# Mutating a nanobody against a Pandoraea heavy metal transporter

The target is a heavy metal transporter from Pandoraea.

Target sequence: MIGSRQKGYRSSGSPPDSPNLEPVGQLLKEYIMQVQVEGMSCGHCVKAVTRAITERDAAAKVNVDLGAGRVDVDSRLSPAEVTAAIADAGYTVKGTN

Starting nanobody, numbered sequentially rather than by an antibody scheme: QVQLQESGGGVVGPGGSLRLACAFSGRIASTHVMAWFRQTPGEERDFVAAIRWGSGRTSYGDFVEGRFTITRDNAKNTVNLQMNFLKPEDTADYYCAAVRLGPHGEMIFYWGQGTQVTVSS

A model of the two together, with the target as the first chain:
């Protein structure tokens, strides 16, 4: 039913062409997650959990909320990989979101 | 709505450097990607560089070959493109974009107006 494609056509706002978007798509697909972690009570725990994740992804952004027992992670690592990293550091993961 | 304005374009000799800036208004979420594209007349836009806002992870087009660096400044709401060792082939209109995923996984682009870079031999 749709018979024509518009290539090279200029329009206001958005370009009509589809540029090569694979690199942008890969960055958009990175994970942002919240991980509930048991037993974090001190600043040393913050550093240990942060290091466990950043050793596997140096560009990861990690924020630890000790009061909530929550670790916020923005990384290329999947939730399973993040959970494994935290577990390897000696902490129990109660859930991920 | 995100509004974007590029600046820093101009004329430079081969081997020279330019620094492009993209100022944006509105809120950029940690999951947004900020990117630079370039276009010569009659051709499709070509990917130059991108940075994921939250993590700071970057990606570059193959033709960049280590010559360009994308950076972000959270406090100033800017994304910059440092371009070194410029070649005549780098002559183009350079566009800043903010990109996010829509609810069905589609890419949603907000484009700037562009800034011209001319490398004269």
């Amino acid at each position: 039913m749709i018979g024509s494609r518009q290539k090279g056509y200029r329009s206001s706002g958005s370009p009509p062409d589809s540029p090569n978007l694979e690199p942008v798509g890969q960055l958009l697909k990175e994970y942002i997650m919240q991980v509930q972690v048991e037993g974090m009570s001190c600043g040393h725990c913050v550093k240990a959990v942060t290091r466990a994740i950043t050793e596997r992804d140096a560009a990861a952004k990690v924020n630890v909320d000790l009061g909530a027992g929550r670790v916020d992670v923005d990384s290329r690592l999947s939730p399973a990989e993040v959970t494994a990293a935290i577990a390897d550091a000696g902490y129990t993961v109660k859930g991920t979101n | 709505q995100v509004q974007l304005q590029e600046s820093g374009g101009g004329v430079v000799g081969p081997g020279g450097s330019l620094r492009l800036a993209c100022a944006f208004s509105g809120r950029i979420a940690s999951t947004h990607v900020m990117a630079w594209f370039r276009q010569t007349p009659g051709e499709e836009r070509d990917f130059v560089a991108a940075i994921r806002w939250g993590s700071g992870r970057t990606s570059y087009g193959d033709f960049v070959e280590g010559r360009f660096t994308i950076t972000r400044d959270n406090a100033k709401n800017t994304v910059n493109l440092q371009m070194n060792f410029l070649k005549p082939e780098d002559t183009a209109d350079y566009y800043c974009a903010a990109v996010r995923l829509g609810p069905h996984g589609e890419m949603i682009f907000y484009w700037g107006q562009g800034t011209q870079v001319t490398v004269s031999s």

Every binding outcome here is computed from predicted structures, and neither the structures nor the outcomes are measured.

## Mutant 1

Binder Val33 rests against target Val24, Leu27 and Leu28, Gly54 grazes target Lys61 and Asp74, Arg57 forms salt bridges with target Glu30 and Asp57, and Phe109 meets target Leu21. What happens to binding with Val33 to Phe, Gly54 to Glu, Arg57 to Tyr and Phe109 to Tyr?

Result: Predicted binding is reduced. No reliable complex emerges, so the lost salt bridges are only one possible cause.

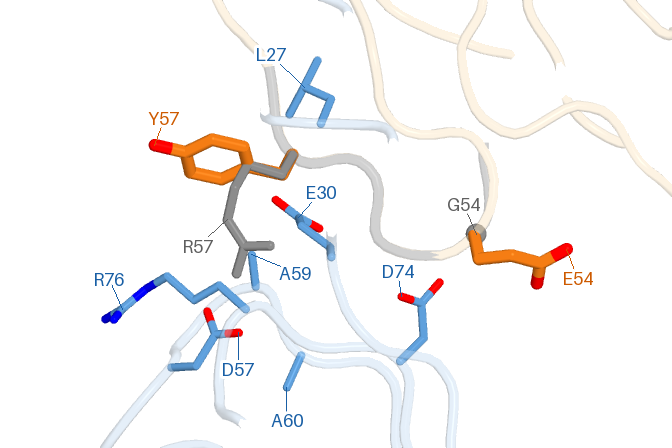
Arg57 to Tyr and Gly54 to Glu are overlaid on the earlier pose near target Glu30, Asp57 and Asp74, with old side chains gray, new ones orange and target residues blue. Throughout, dashed lines are the polar contacts of just the one model drawn; the text follows the consensus of the predictions, so the two can differ.

## Mutant 2

Besides its salt bridges, binder Arg57 contacts target Leu27, Ala59 and Arg76. How does Arg57 to Glu alone alter the interaction?

Result: The modelled interaction is diminished, and the binder's placement is uncertain. Reversing the charge probably turns attraction to target Glu30 and Asp57 into repulsion.

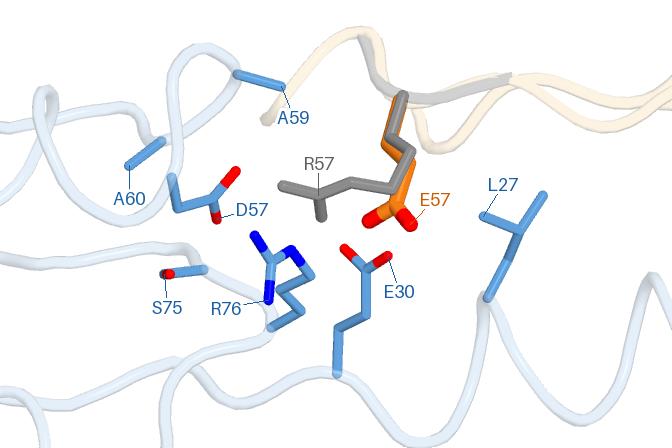
Arg57 to Glu is overlaid on the earlier pose beside target Glu30, Asp57 and Arg76.

## Mutant 3

In the binder's CDR1 loop, Arg27 and Ala29 have no lasting contacts, while Thr31 skims target Leu28 and Ile32. Do Arg27 to Tyr, Ala29 to Ser and Thr31 to Ser, combined with Arg57 to Glu, improve recognition?

Result: Yes, predicted recognition improves greatly, and this becomes the working design. The binder repositions, with Tyr27 lying against target Asp57, Ala59 and Arg76 and hydrogen bonding to Asp57 and the Arg76 backbone. Binder Ser29, Ser30 and Ser31 hydrogen bond to target Asp74. Since Glu57 alone is unfavorable, the CDR1 mutations as a group probably supply the gain.

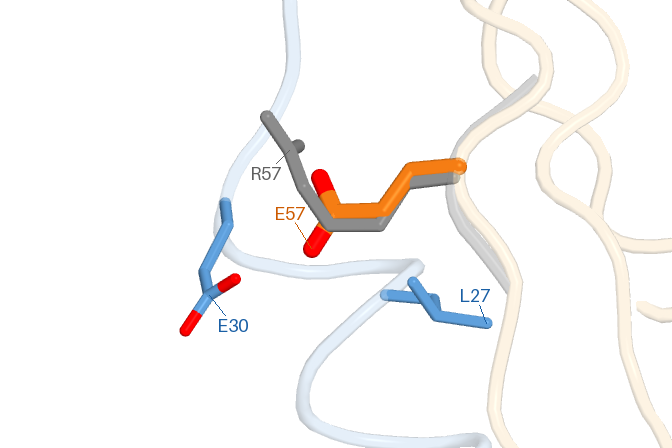
Arg57 to Glu appears near target Leu27 and Glu30, with the old binder overlaid on the new pose.

## Mutant 4

Binder Arg52 contacts target Leu27, Glu30 and Tyr31. Binder Ala50 and Ser59 brush the same helix, and Tyr110 brushes target Ser11. Would Ala50 to Ser, Arg52 to Asn, Ser59 to Pro and Tyr110 to Ala help or hurt?

Result: They are predicted to hurt badly, leaving no dependable pose. Shortening residue 52 may cost contacts, and proline may distort the backbone.

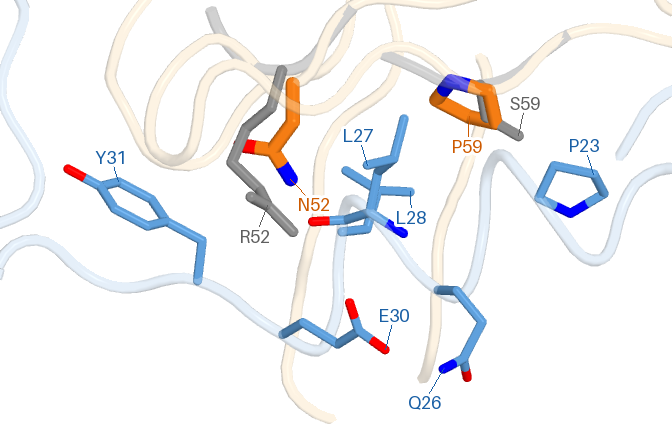
Arg52 to Asn and Ser59 to Pro are overlaid on the earlier pose near target Pro23, Leu27 and Tyr31.

## Mutant 5

Binder Arg52 also hydrogen bonds to the backbone of target Leu27. What is the consequence of Arg52 to Val?

Result: Predicted binding is reduced. Valine keeps target Leu27 and Tyr31 but gives up Glu30 and the hydrogen bond. The binder also moves, losing contacts with target Pro15, Pro16 and Ser18, which may add to the cost.

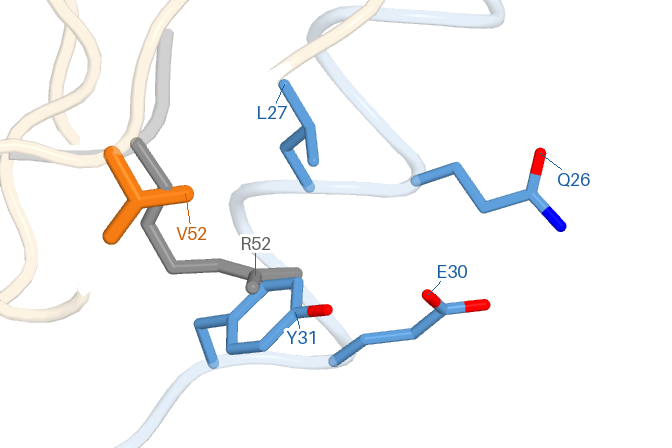
Arg52 to Val is shown with target Leu27, Glu30 and Tyr31.

## Mutant 6

Binder Ile108 lightly touches target Ser12 and Gly13, as Tyr110 does target Ser11. How do Ile108 to Glu and Tyr110 to Asp alter the interaction?

Result: The computed interaction is essentially unaltered, and the mutations are not kept. The binder resettles, but neither acid finds a steady partner. The old side chains probably contribute little here.

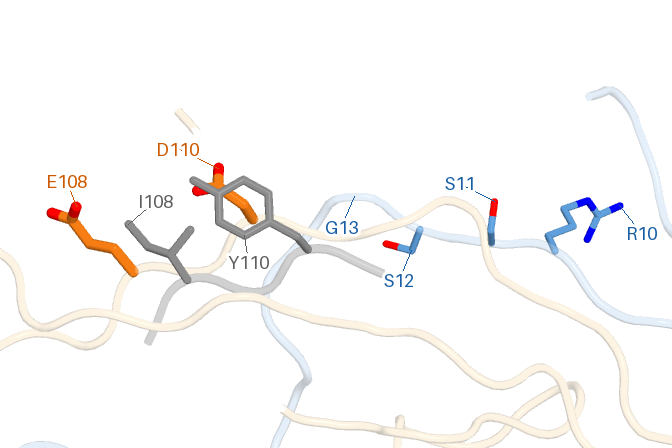
Ile108 to Glu and Tyr110 to Asp are shown near target Ser11, Ser12 and Gly13.

## Mutant 7

Binder Val33 sits on target Val24, Leu27 and Leu28, while binder Glu57 touches target Leu27 near the like-charged Glu30. Do Val33 to Met and Glu57 to Met improve recognition?

Result: No, predicted recognition worsens sharply, with no trustworthy placement. Methionine may be too long for position 33. That would fit the phenylalanine in mutant 1, though neither mutation is tested alone.

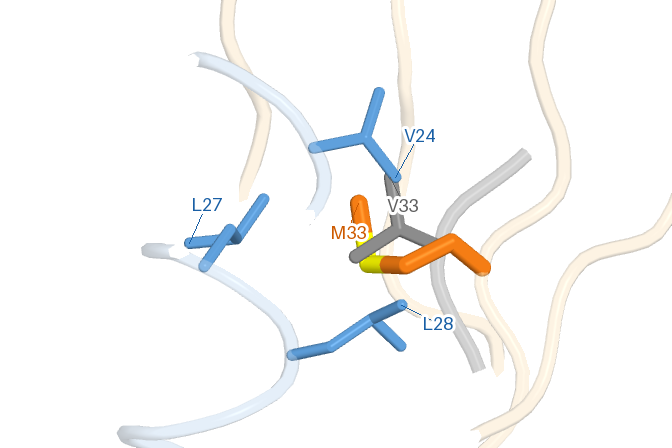
Val33 to Met is shown against target Val24, Leu27 and Leu28.

## Mutant 8

Binder Ser55 leans on target Tyr31, which Gly54 just reaches. Binder Ser59 grazes target Pro23 and Leu27, and Tyr110 grazes target Ser11. Would Gly54 to Asn, Ser55 to Arg, Ser59 to Asn and Tyr110 to Trp help or hurt?

Result: They hurt modelled binding severely. Asn59 gains a hydrogen bond to the target's Pro23 backbone, but Arg55 hardly meets target Tyr31 and binder Arg52 loses its packing against target Leu27. A looser fit along this helix may outweigh the new bond.

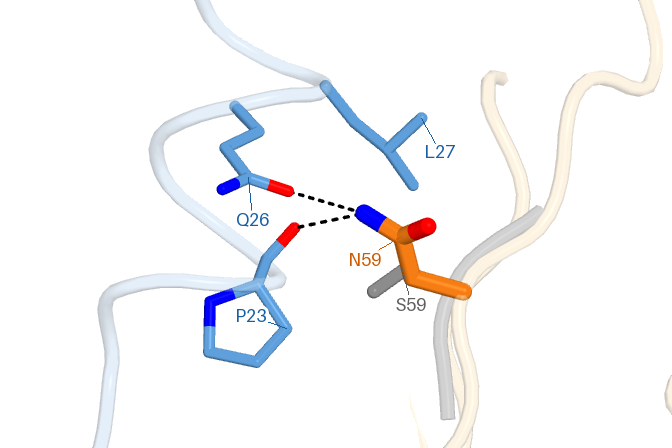
Ser59 to Asn is shown with target Pro23, Gln26 and Leu27.

## Mutant 9

Binder Arg52 still contacts target Leu27, Glu30 and Tyr31, and Ile108 skims target Ser12 and Gly13. What follows from pairing Arg52 to Val with Ile108 to Glu?

Result: Predicted binding is greatly enhanced, and both mutations join the working design. In a rearranged complex, Glu108 forms a salt bridge with target Lys61 and Val52 lies against target Leu27 and Tyr31, although binder Ser30 loses its hydrogen bonds. Neither mutation brings a gain in mutants 5 and 6, so they appear to cooperate, perhaps because the smaller valine permits a pose in which the bridge can form.

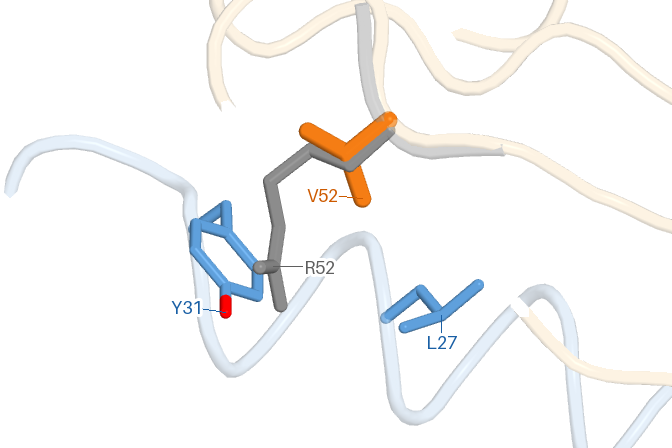
Arg52 to Val appears beside target Leu27 and Tyr31, with the old binder overlaid on the new pose.

## Mutant 10

Binder Val52 now faces target Leu27 and Tyr31. How does Val52 to Asp alter the interaction?

Result: The predicted interaction is greatly diminished, with no convincing pose. A short, charged side chain probably pays heavily to shed water against this largely nonpolar patch.

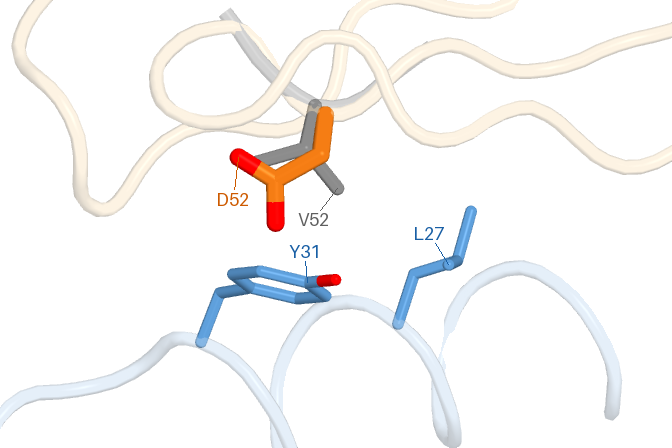
Val52 to Asp is overlaid on the earlier pose beside target Leu27 and Tyr31.

## Mutant 11

Binder Tyr27 engages target Asp57, Ala59 and Arg76. Does the reversion Tyr27 to Arg improve recognition?

Result: No, computed recognition is far worse, and the binder cannot be placed reliably. The tyrosine's ring and hydrogen bonds probably anchor CDR1, whereas arginine may be repelled by target Arg76.

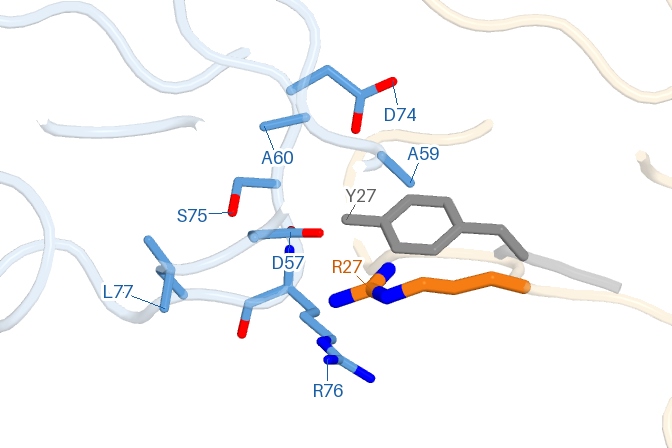
Tyr27 to Arg is overlaid on the earlier pose among target Asp57, Ala59 and Arg76.

## Mutant 12

In CDR3, binder Val99 contacts target Val24, and Phe109 contacts target Leu21. Would Val99 to Leu and Phe109 to Glu help or hurt?

Result: They are predicted to hurt greatly. The binder shifts, and both new side chains make only glancing contacts. Glutamate likely suits target Leu21 poorly, though the larger residue 99 may also disturb the fit.

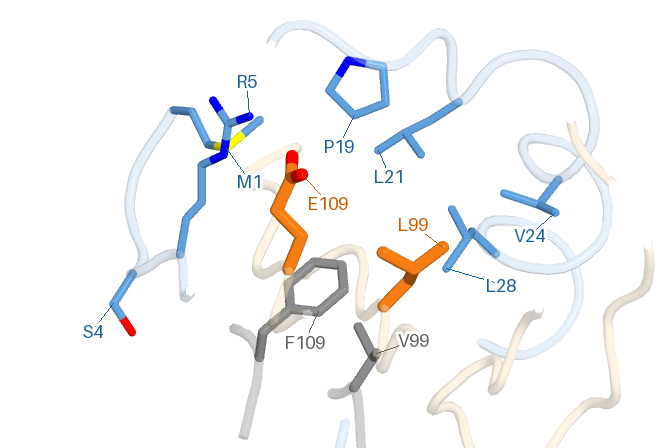
Phe109 to Glu and Val99 to Leu are shown near target Pro19, Leu21, Val24 and Leu28.

## Mutant 13

Binder Ser29 hydrogen bonds to target Asp74. What does Ser29 to Asn do to binding?

Result: Expected binding is much reduced, and no pose is well supported. Asparagine can also donate hydrogen bonds, so the site seems to depend on serine's small size or geometry.

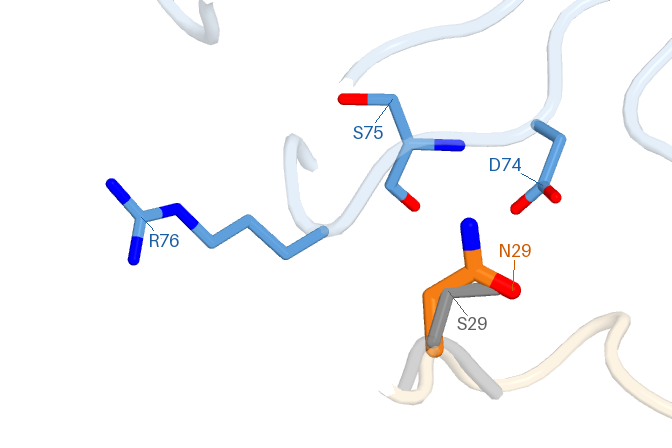
Ser29 to Asn is overlaid on the earlier pose near target Asp74, Ser75 and Arg76.

## Mutant 14

Binder Ser31 touches target Ile32 and hydrogen bonds to Asp74, while binder Leu101 meets target Ile32, Lys61 and Asp72. How do Ser31 to Asn and Leu101 to Phe alter the interaction?

Result: The modelled interaction is strongly diminished. The binder moves, and both new residues retain only target Ile32. The lost contacts plausibly explain the drop, but neither mutation can be singled out.

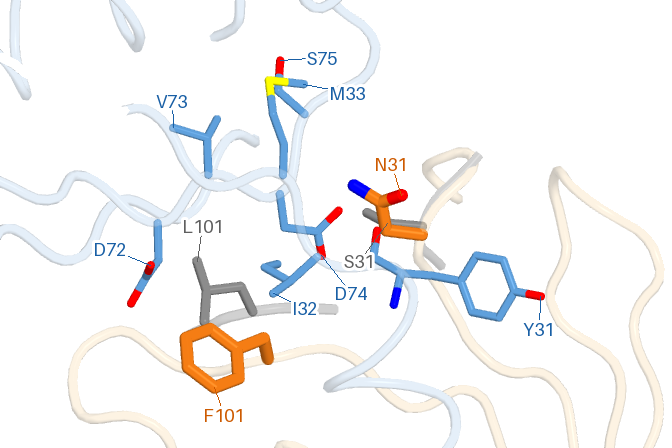
Leu101 to Phe and Ser31 to Asn are shown with target Ile32, Asp72 and Asp74.

## Mutant 15

Binder Leu101 remains against target Ile32, Lys61 and Asp72. Does Leu101 to Trp improve recognition?

Result: Yes, predicted recognition improves, and Trp101 enters the working design. It keeps those partners and adds target Leu28, Asn63 and Asp74. As the binder adjusts, its Pro103 reaches target Lys61 and Asn63, and its Gly26 backbone bonds to target Arg76. The broad indole ring probably covers enough surface to offset the hydrogen bond that binder Ser31 loses.

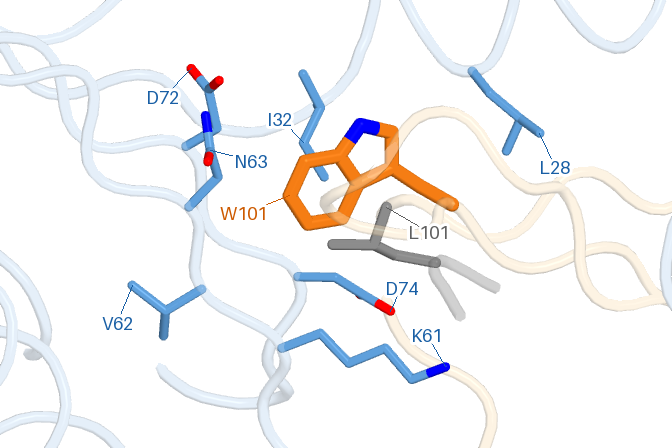
Leu101 to Trp is shown among target Leu28, Ile32, Lys61, Asn63, Asp72 and Asp74.

## Mutant 16

Binder Gly26, Tyr27 and Ile28 all hydrogen bond to target Arg76, Tyr27 also bonds to target Asp57, and Ser31 touches target Ile32. Would Gly26 to Ala, Tyr27 to Phe, Ile28 to Thr and Ser31 to Ala help or hurt?

Result: They hurt predicted binding badly, leaving the pose unresolved. Losing the tyrosine hydroxyl or the glycine's flexibility could be responsible.

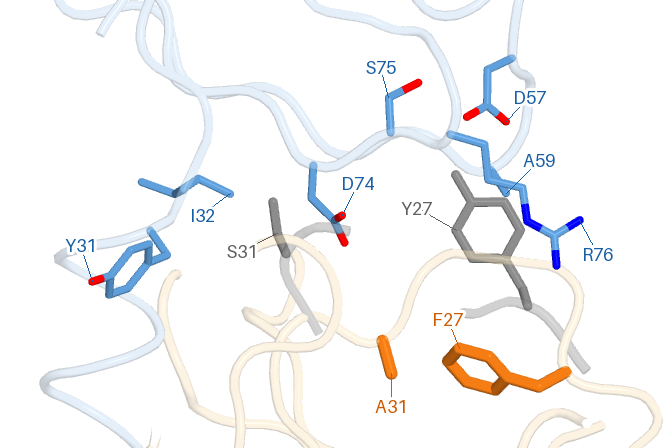
Tyr27 to Phe and Ser31 to Ala are overlaid on the earlier pose near target Ile32, Asp57 and Arg76.

## Mutant 17

Binder Val52 rests on target Leu27 and Tyr31, and Trp101 spans target Leu28, Ile32 and the strands bearing Lys61 and Asp74. What is the consequence of Val52 to Ser with Trp101 to Val?

Result: Computed binding is greatly reduced. Ser52 scarcely reaches its partners, Val101 keeps only target Leu28, and binder Gly26 and Ile28 lose their bonds to target Arg76. The smaller side chains probably leave the interface underfilled.

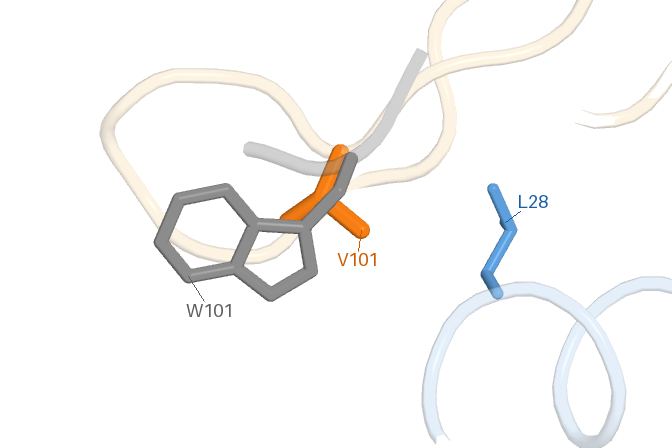
Trp101 to Val appears beside target Leu28, with the old binder overlaid on the new pose.

## What the target wants

The best design overall is mutant 15, predicted to bind far better than the start. It carries Arg27 to Tyr, Ala29 to Ser, Thr31 to Ser, Arg52 to Val, Arg57 to Glu, Leu101 to Trp and Ile108 to Glu.

Final sequence: QVQLQESGGGVVGPGGSLRLACAFSGYISSSHVMAWFRQTPGEERDFVAAIVWGSGETSYGDFVEGRFTITRDNAKNTVNLQMNFLKPEDTADYYCAAVRWGPHGEMEFYWGQGTQVTVSS

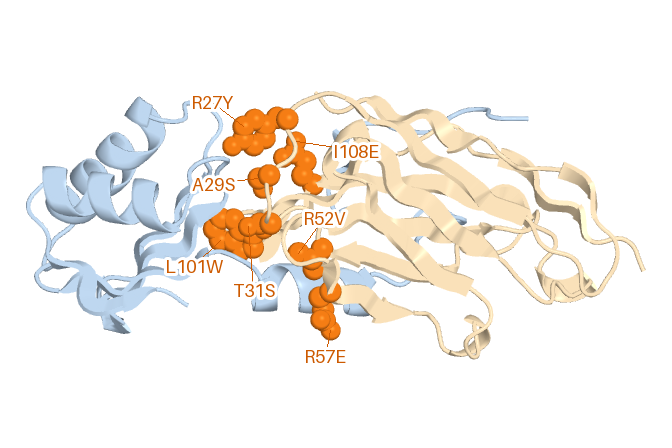
The final complex shows the target in pale blue and the binder in pale orange, with side chains that differ from the start as orange spheres.

The predictions favor nonpolar cover for the target's helical Leu21, Val24, Leu27, Leu28 and Tyr31. The binder supplies it with compact valines at 33, 52 and 99, alongside Phe37, Phe47, Met107 and Phe109.

On the neighboring polar surface, they favor binder Tyr27 against target Asp57 and Arg76, and a small hydrogen bond donor, Ser29, for target Asp74, which also forms a salt bridge with binder Arg100. They prefer a broad tryptophan at binder position 101 and, together with Val52, an acid at 108 for target Lys61.

On the binder, the predictions argue against aspartate at 52, arginine at 27 and asparagine at 29. Bulk at 33, an acid at 109 and a small residue at 101 also look unfavorable, though that evidence comes only from combined mutations.